Nanobody variants against the tail fiber assembly protein from Snodgrassella

The target is the tail fiber assembly protein from Snodgrassella, shown here as a sequence that may be only one of its domains: QQLDNERQAKINTLLSVATDKIAAYQDMIDFADTEVESTEAEKGLLAWRKYRAALLKYQKGLISELPCTPEE

The starting binder is a nanobody, numbered, like the target, sequentially along the chain shown: QVQLQESGGGLVQAGGSLRLSCAASGRSLSDLDIGWFRQAPGKEREFVTAIRRKNGITNYADSVKGRFTISRDNAKNTAYLQMNSLKPEDTAVYYCAGSDYSLIRYEEFLDYWGQGTQVTVSS

A model of the two together, with the target as the first chain:
């Protein structure tokens, strides 16, 4: 149905954002100049990987609530 | 199949030094973030230090900063943990760990673990 298509499109948009954030945090780790930069970027990487995994579970119906987007 | 094997543990007096080794097989060490964790009796395993595969940046837990140094020798496919100024509270089983995914500080996301080596620091 149209409503189901809109729901899937929203989830796919959120997955795309999460994928972009994960890539960005990986780049920040790879190109970090200091321990602090590396550690802070790793925190971001953890948060967005957990979020993307939760989005996939939500999409599959394994959890019933939309996960909260990580704070930046 | 990736395997990590620690060595170099033992008994040492407070103020002494030990060097732990982590020999990798099945994979080049240069392709992994490498870390050391430790677990004291009755406590949860905790992060000690790590070295990044791409830029070589090192991270240290505050409790060991200035006393411990992580390094690696890619020709020998071995990572090292130099432990100086050892204290009784450093007594623990030390584990080498490796990650494909740059989540080296978070043990639940680590792909490869060694068997551990005992370090005992007497006062």

Every structure and every binding effect described here is computed by a model, and none has been measured in an experiment.

1. Swap in L103W+R105N and the binder is predicted to end up weaker than the parent sequence, which is therefore kept. Both residues sit in CDR3. In the parent, L103 rests against the target's L45 and L46, while R105 lies along T39 and E42 and also hydrogen-bonds to E42 through its backbone. The model does not settle on a reliable placement for the variant, so its new contacts cannot be read. Tryptophan is much bulkier than leucine, and it may not fit against the two target leucines. The mutations come as a pair, however, so neither can be blamed alone.

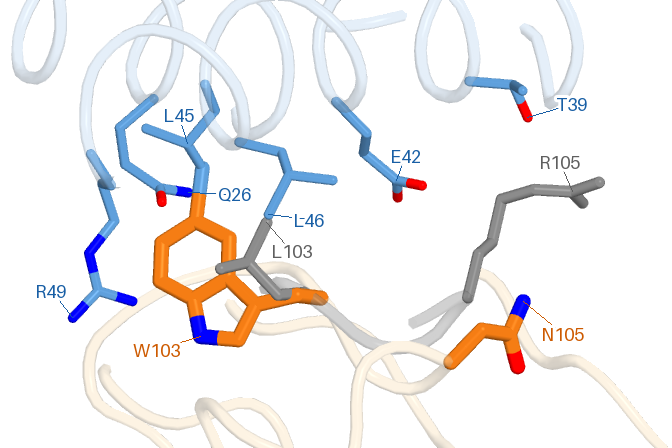
Close-up of L103W+R105N, with the old side chains gray, the new ones orange and the target's Q26, T39, E42, L45, L46 and R49 blue. These views use one predicted model apiece and draw its polar contacts as dashes; the text follows the consensus of the predictions, so the two can differ.

2. In this binder, R52S is predicted to reduce binding, and the parent sequence stays in place. R52, in CDR2, does several jobs at once: it lies against the target's I29, hydrogen-bonds to S38 and forms a salt bridge with E42. The variant has no trustworthy modelled position at the interface. The likely reason is charge, since serine is short and neutral and cannot replace the salt bridge to E42. This is a single mutation, so the predicted loss belongs to position 52 itself.

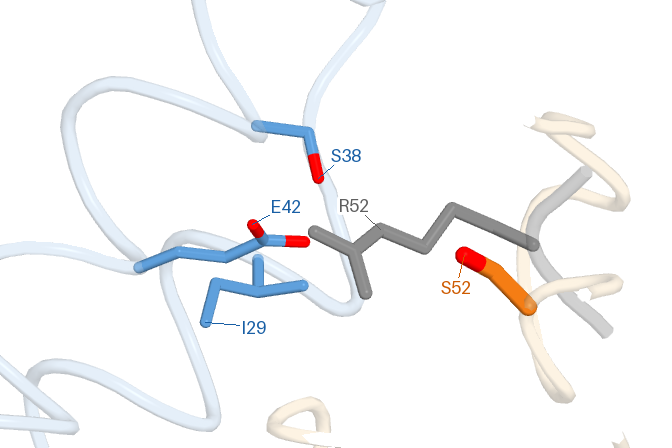
Close-up of R52S, with the target's I29, S38 and E42 drawn.

3. Seemingly, the T58S variant's affinity for the target is the same as that of the parent sequence, at least as modelled. The parent is retained. T58 is also in CDR2, but it sits at the margin of the interface, with only a glancing approach to the target's E35, and S58 does no more. Serine keeps the hydroxyl and drops a methyl group. A change that small, at a residue with so little to do, would not be expected to matter much.

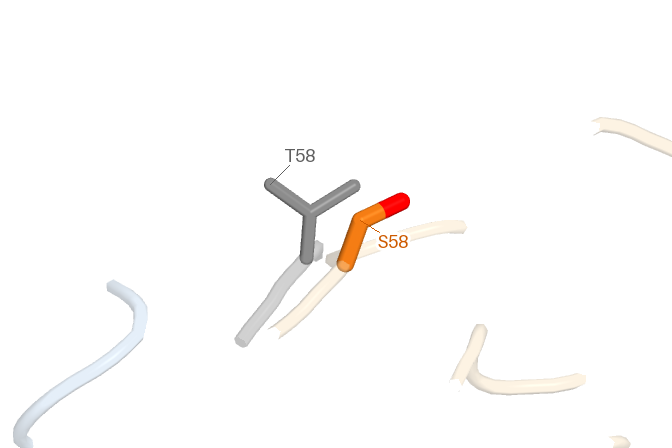
Close-up of T58S, where no target residue is close enough to be drawn.

4. Outcome of Y101G+L103S+I104V+Y106I: the complex with the target is strongly destabilized, according to the prediction, and the parent sequence is kept. All four residues belong to CDR3. In the parent, Y101 leans on the target's R49, L103 on L45 and L46, and Y106 on E42 and L46, while I104 hydrogen-bonds to E42 through its backbone. The variant cannot be placed with confidence. The group removes a good deal of side-chain bulk from the loop, which probably leaves the target's leucines poorly covered. The model does not show which mutation costs most.

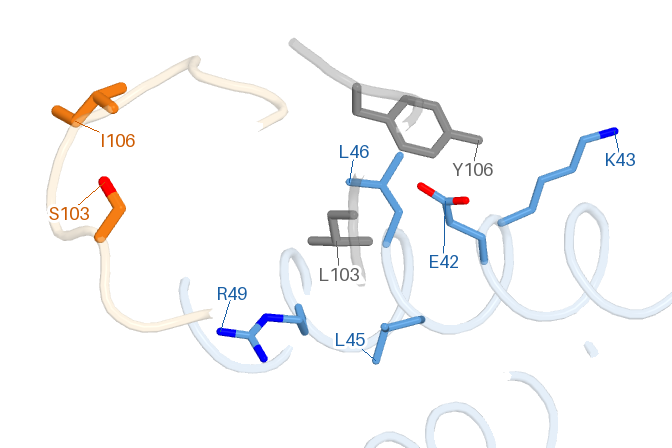
Close-up of L103S and Y106I, with the variant laid onto the earlier design's pose and the target's E42, K43, L45, L46 and R49 drawn.

5. Should I57D+R105H+Y106S+F109Y be made, recognition of the target is expected to deteriorate sharply, so the parent sequence stands. I57, in CDR2, nestles among the target's A32, D33, T34, E35 and S38. The other three are in CDR3: R105 on T39 and E42, Y106 on E42 and L46, and F109 on L46 and K50. No dependable arrangement emerges for the variant. One plausible contributor is I57D, which puts a negative charge beside the target's acidic D33 and E35, where repulsion is likely. With four mutations made together, that remains a suspicion.

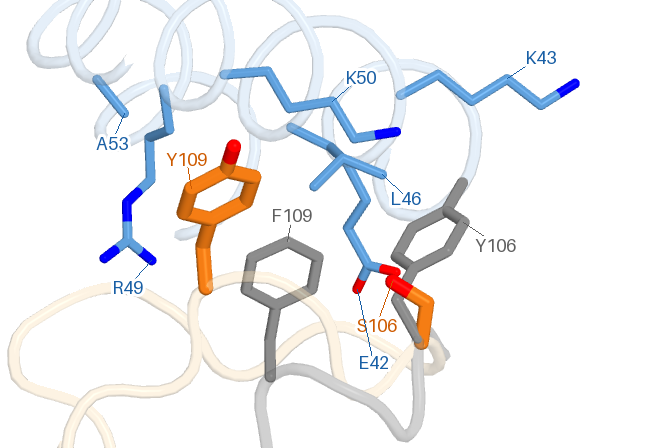
Close-up of Y106S and F109Y, with the target's E42, K43, L46, R49, K50 and A53 drawn.

6. Swap in S102I and the binder is predicted to end up far weaker, leaving the parent sequence unchanged. S102 is a small CDR3 residue that hydrogen-bonds to the target's Q26 and touches I29. The model gives no clear position for the variant. Isoleucine is larger than serine and has no hydroxyl, so it cannot make the side-chain hydrogen bond that serine can. Either difference could account for the predicted loss, and this mutation alone does not separate them.

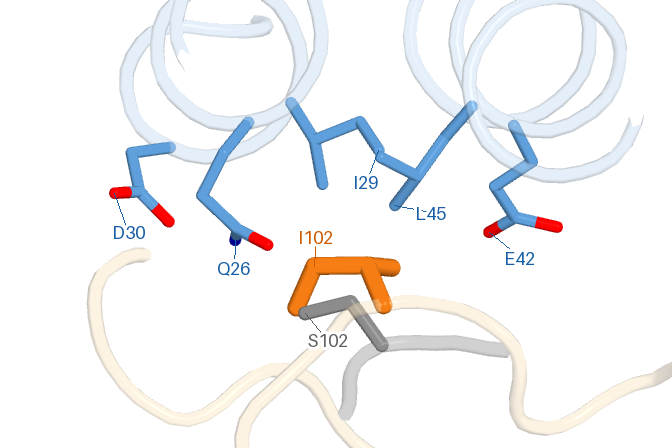
Close-up of S102I, with the target's Q26, I29, D30, E42 and L45 drawn.

7. In this binder, S102T is predicted to reduce binding by a wide margin, and the parent sequence is retained. The position is the same one, beside the target's Q26 and I29, but threonine keeps the hydroxyl and adds only a methyl group. Even so, the model finds no convincing placement. Keeping the hydroxyl is evidently not enough in the prediction, which points towards size: there may be little spare room around residue 102.

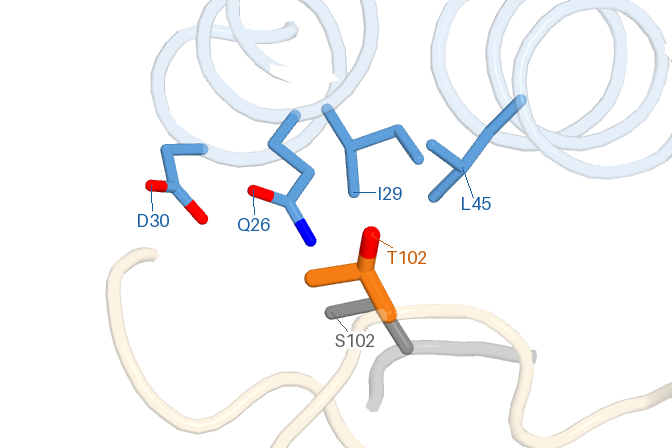
Close-up of S102T, with the target's Q26, I29, D30 and L45 drawn.

8. Seemingly, the Y101S variant's affinity for the target is higher than that of the parent sequence. This is a prediction, but the mutation is carried forward. Y101, in CDR3, rested on the target's R49, whereas S101 only grazes Q26, L45 and R49. Elsewhere, L103 now reaches R49 and K54 in CDR2 forms a salt bridge with D30. A likely reading is that the smaller side chain gives its neighbors in the loop room to approach the target, which outweighs the loss of the tyrosine's own contact.

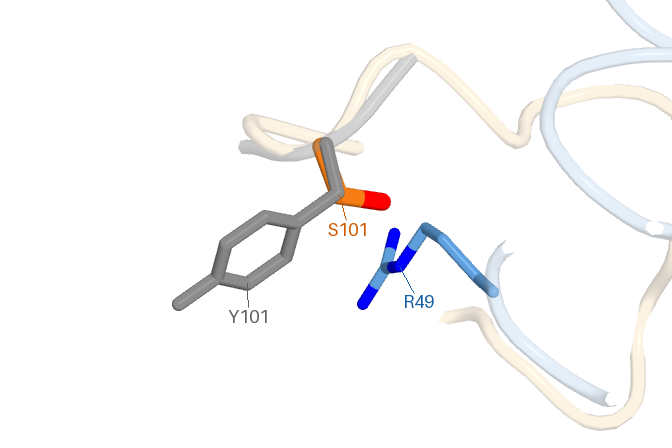
Close-up of Y101S, with the target's R49 drawn.

9. Outcome of S101Y+Y106M: the complex with the target is predicted to be strongly destabilized, and the parent sequence, with S101, is kept. The first mutation restores the original tyrosine near the target's R49. The second removes a tyrosine that lies against E42 and L46. The variant has no reliable modelled pose. Methionine is flexible and lacks an aromatic ring, so it may be a poor substitute at 106, but the paired design does not say how much each mutation contributes.

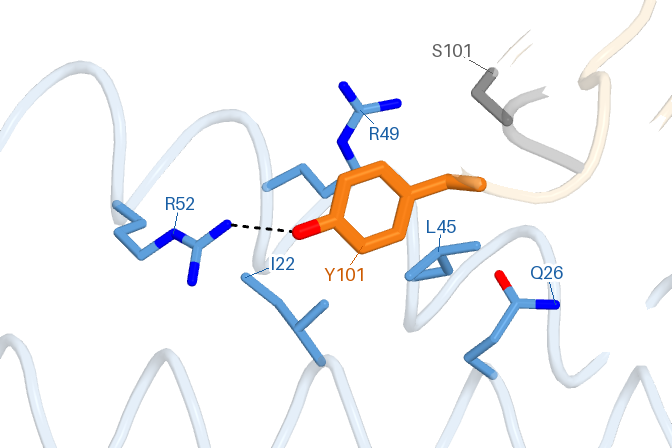
Close-up of S101Y, with the target's I22, Q26, L45, R49 and R52 drawn.

10. Should R105P+Y106L be made, recognition of the target is expected to deteriorate badly. The parent sequence is not replaced. R105 contacts the target's T39 and E42 and uses its own backbone to hydrogen-bond to E42, while its neighbor Y106 covers E42 and L46. The model cannot position the variant with any assurance. Proline restricts the backbone, which could disturb a residue whose backbone takes part in binding. Since Y106L removes an aromatic ring at the same time, the cause stays open.

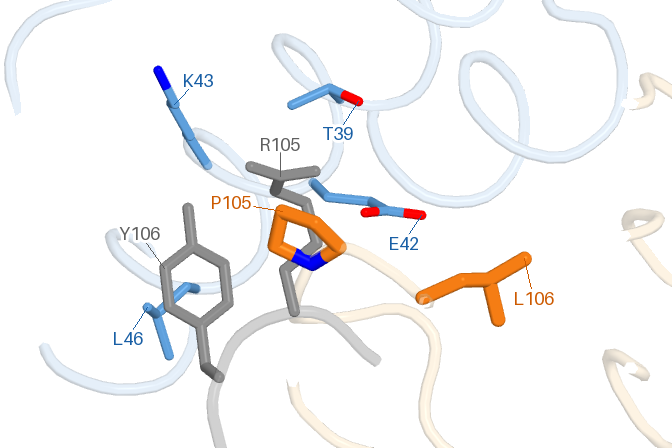
Close-up of R105P+Y106L, with the target's T39, E42, K43 and L46 drawn.

11. Swap in R52Y+N59R+Y106M+F109E and the binder is predicted to end up much weaker, so the parent sequence remains. In CDR2, R52 pairs with the target's E42 and also meets I29 and S38, and N59 sits on E35. In CDR3, Y106 touches E42 and L46, and F109 touches L46 and K50. No usable pose results. The simplest inference is that R52Y gives up the positive charge facing E42. The individual shares of the four mutations are unknown.

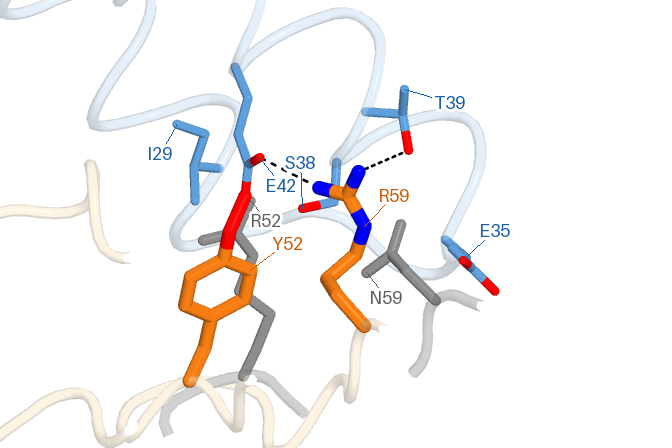
Close-up of R52Y and N59R, with the target's I29, E35, S38, T39 and E42 drawn.

12. In this binder, S102D+Y106R is predicted to reduce binding severely, and the parent sequence is kept. S102 hydrogen-bonds to the target's Q26 and lies near I29, while Y106 rests on E42 and L46. The variant's position is too uncertain to interpret. Aspartate is larger than serine as well as charged, so crowding at 102 is again a reasonable suspicion, though Y106R could be equally responsible.

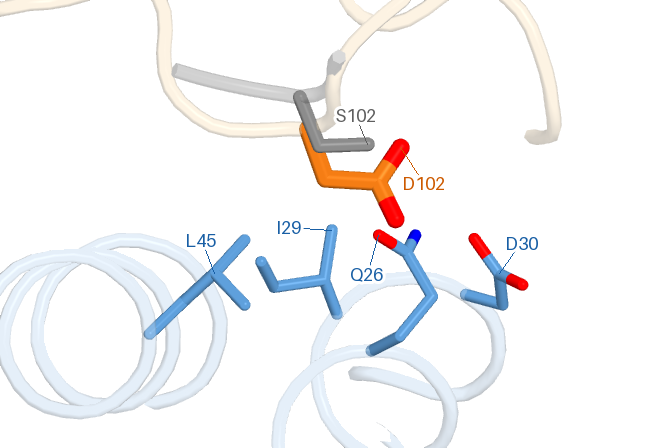
Close-up of S102D, with the variant laid onto the earlier design's pose and the target's Q26, I29, D30 and L45 drawn.

13. Seemingly, the Y106H variant's affinity for the target is lower than that of the parent sequence, as the model sees it, and the parent is retained. Here the variant can be placed, and H106 still lies against the target's E42 and L46, just as Y106 does. The listed contacts therefore do not explain the result. Histidine's ring is smaller and more polar than tyrosine's, so it may cover L46 less well. Because the mutation stands alone, the predicted loss can be assigned to position 106.

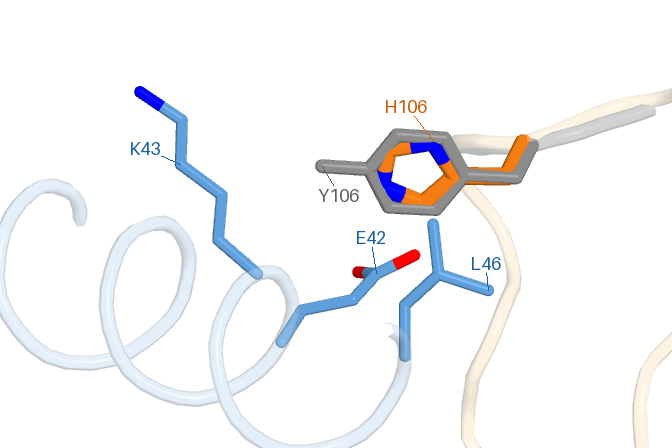
Close-up of Y106H, with the target's E42, K43 and L46 drawn.

14. Outcome of L103I+F109Y: the complex with the target is stabilized, by prediction, and both mutations are carried forward. I103 keeps its hold on the target's L45 and L46 but gives up R49. Y109 stays against L46 and K50, as F109 did, and adds a hydrogen bond to K50. On the debit side, N55 in CDR2 loses its hydrogen bond to the backbone of A32. Tyrosine keeps the aromatic ring and brings a polar hydroxyl, which probably helps beside a lysine, but the pair cannot be divided into separate effects.

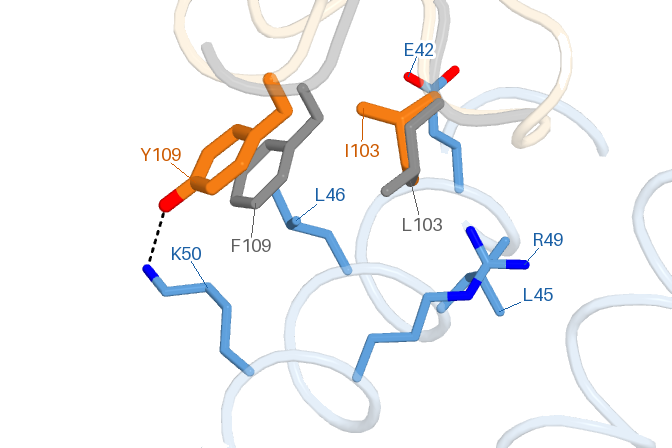
Close-up of L103I+F109Y, with the target's E42, L45, L46, R49 and K50 drawn.

15. Should N59L+I104V+R105W+L110Y be made, recognition of the target is expected to improve, and all four are carried forward. In CDR3, W105 stays on the target's T39 and E42, keeps its backbone hydrogen bond to E42 and adds a hydrogen bond to T39. V104 preserves the backbone bond to E42 that I104 made. In CDR2, L59 still touches E35 but leaves T39. Residue 110 has no steady target contact before or after. Around them, R52 gains a hydrogen bond to the backbone of S38, and N55 touches D30 and regains the backbone of A32, while S102 leaves I29 and Y106 leaves E42. Tryptophan's broad aromatic surface may be what helps, but no mutation is tested separately.

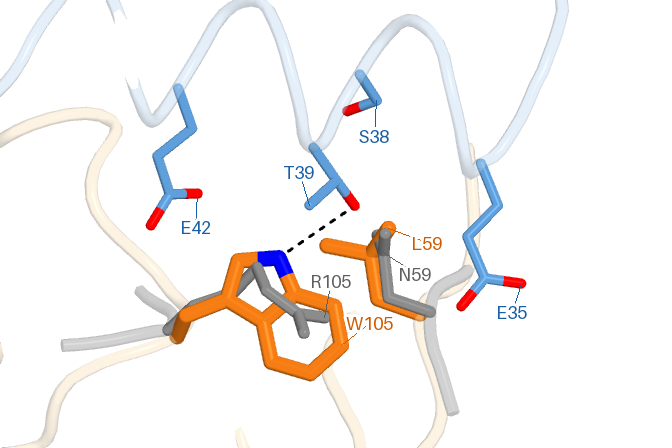
Close-up of N59L and R105W, with the target's E35, S38, T39 and E42 drawn.

16. Swap in I103L+Y106M and the binder is predicted to end up far weaker, so the parent sequence stays. L103 meets the same target residues as I103, namely E42, L45 and L46. M106, by contrast, loses the steady contact that Y106 had with L46, and R52 no longer hydrogen-bonds to the backbone of S38. The contacts make the loss of the tyrosine ring the more likely problem, though the two mutations are not tested apart.

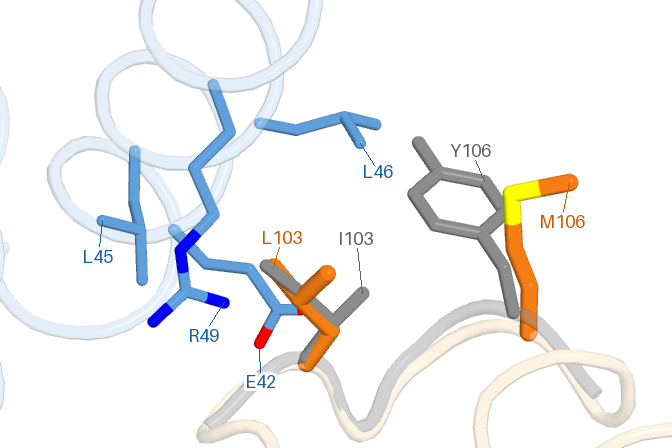
Close-up of I103L+Y106M, with the target's E42, L45, L46 and R49 drawn.

17. In this binder, L59K+W105K is predicted to reduce binding greatly, and the parent sequence is kept. K59 remains on the target's E35 and even gains a hydrogen bond to T39. K105 keeps only the backbone hydrogen bond to E42, so the tryptophan's contacts with T39 and E42 disappear. N55 also lets go of D30 and the backbone of A32, and R52 of the backbone of S38. Lysine has no aromatic surface to replace the indole, which may matter more than its charge near E42, but the pairing leaves this unproven.

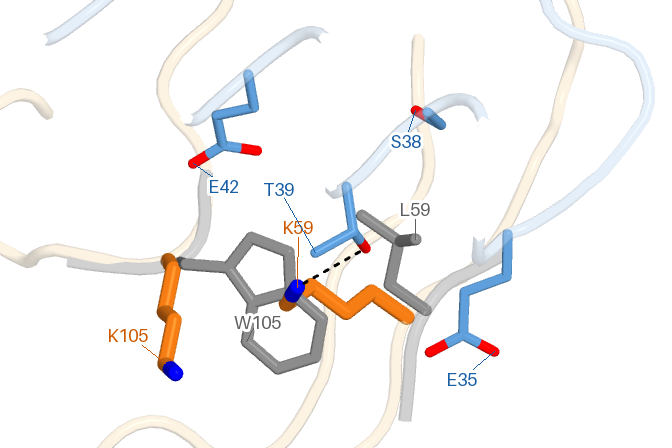
Close-up of L59K+W105K, with the target's E35, S38, T39 and E42 drawn.

The best design overall is the variant from paragraph 15, predicted to bind far better than the starting nanobody. It carries N59L, Y101S, L103I, I104V, R105W, F109Y and L110Y: QVQLQESGGGLVQAGGSLRLSCAASGRSLSDLDIGWFRQAPGKEREFVTAIRRKNGITLYADSVKGRFTISRDNAKNTAYLQMNSLKPEDTAVYYCAGSDSSIVWYEEYYDYWGQGTQVTVSS

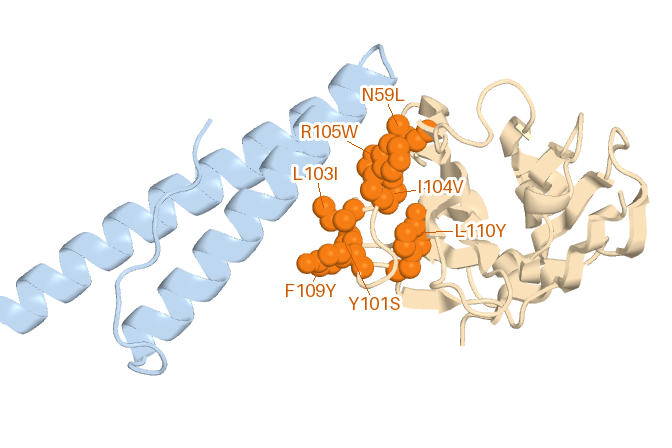
The whole final complex, with the target pale blue, the binder pale orange and the side chains that differ from the start shown as orange spheres.

What this target wants from a binder

The predictions favor a binder that matches the target's acidic residues with positive charge and covers its leucines with hydrophobic and aromatic side chains. In CDR2, R52 should stay arginine: it faces E42, and serine alone is predicted to weaken binding. K54 and K65, which form salt bridges with D30 and E35, look worth keeping, though neither was varied. I57 suits its pocket beside D33 and E35, and an acid there is best avoided, on the evidence of one combined variant. Position 59 sits in the best design as leucine, while arginine and lysine appear only in groups that lose, despite the nearby E35. Position 58 tolerates serine.

In CDR3, position 102 should stay serine. Isoleucine and threonine each fail there on their own, and aspartate fails in company. Position 101 favors serine over tyrosine. Position 106 should stay tyrosine: histidine is worse alone, and every other replacement belongs to a losing group. Position 103 suits a mid-sized aliphatic residue facing L45 and L46, with tryptophan and serine seen only in losing groups. Position 109 favors an aromatic residue against L46, and glutamate there is a poor bet. At 105, tryptophan over T39 and E42 is the favored choice, although its benefit was never isolated from the mutations made with it.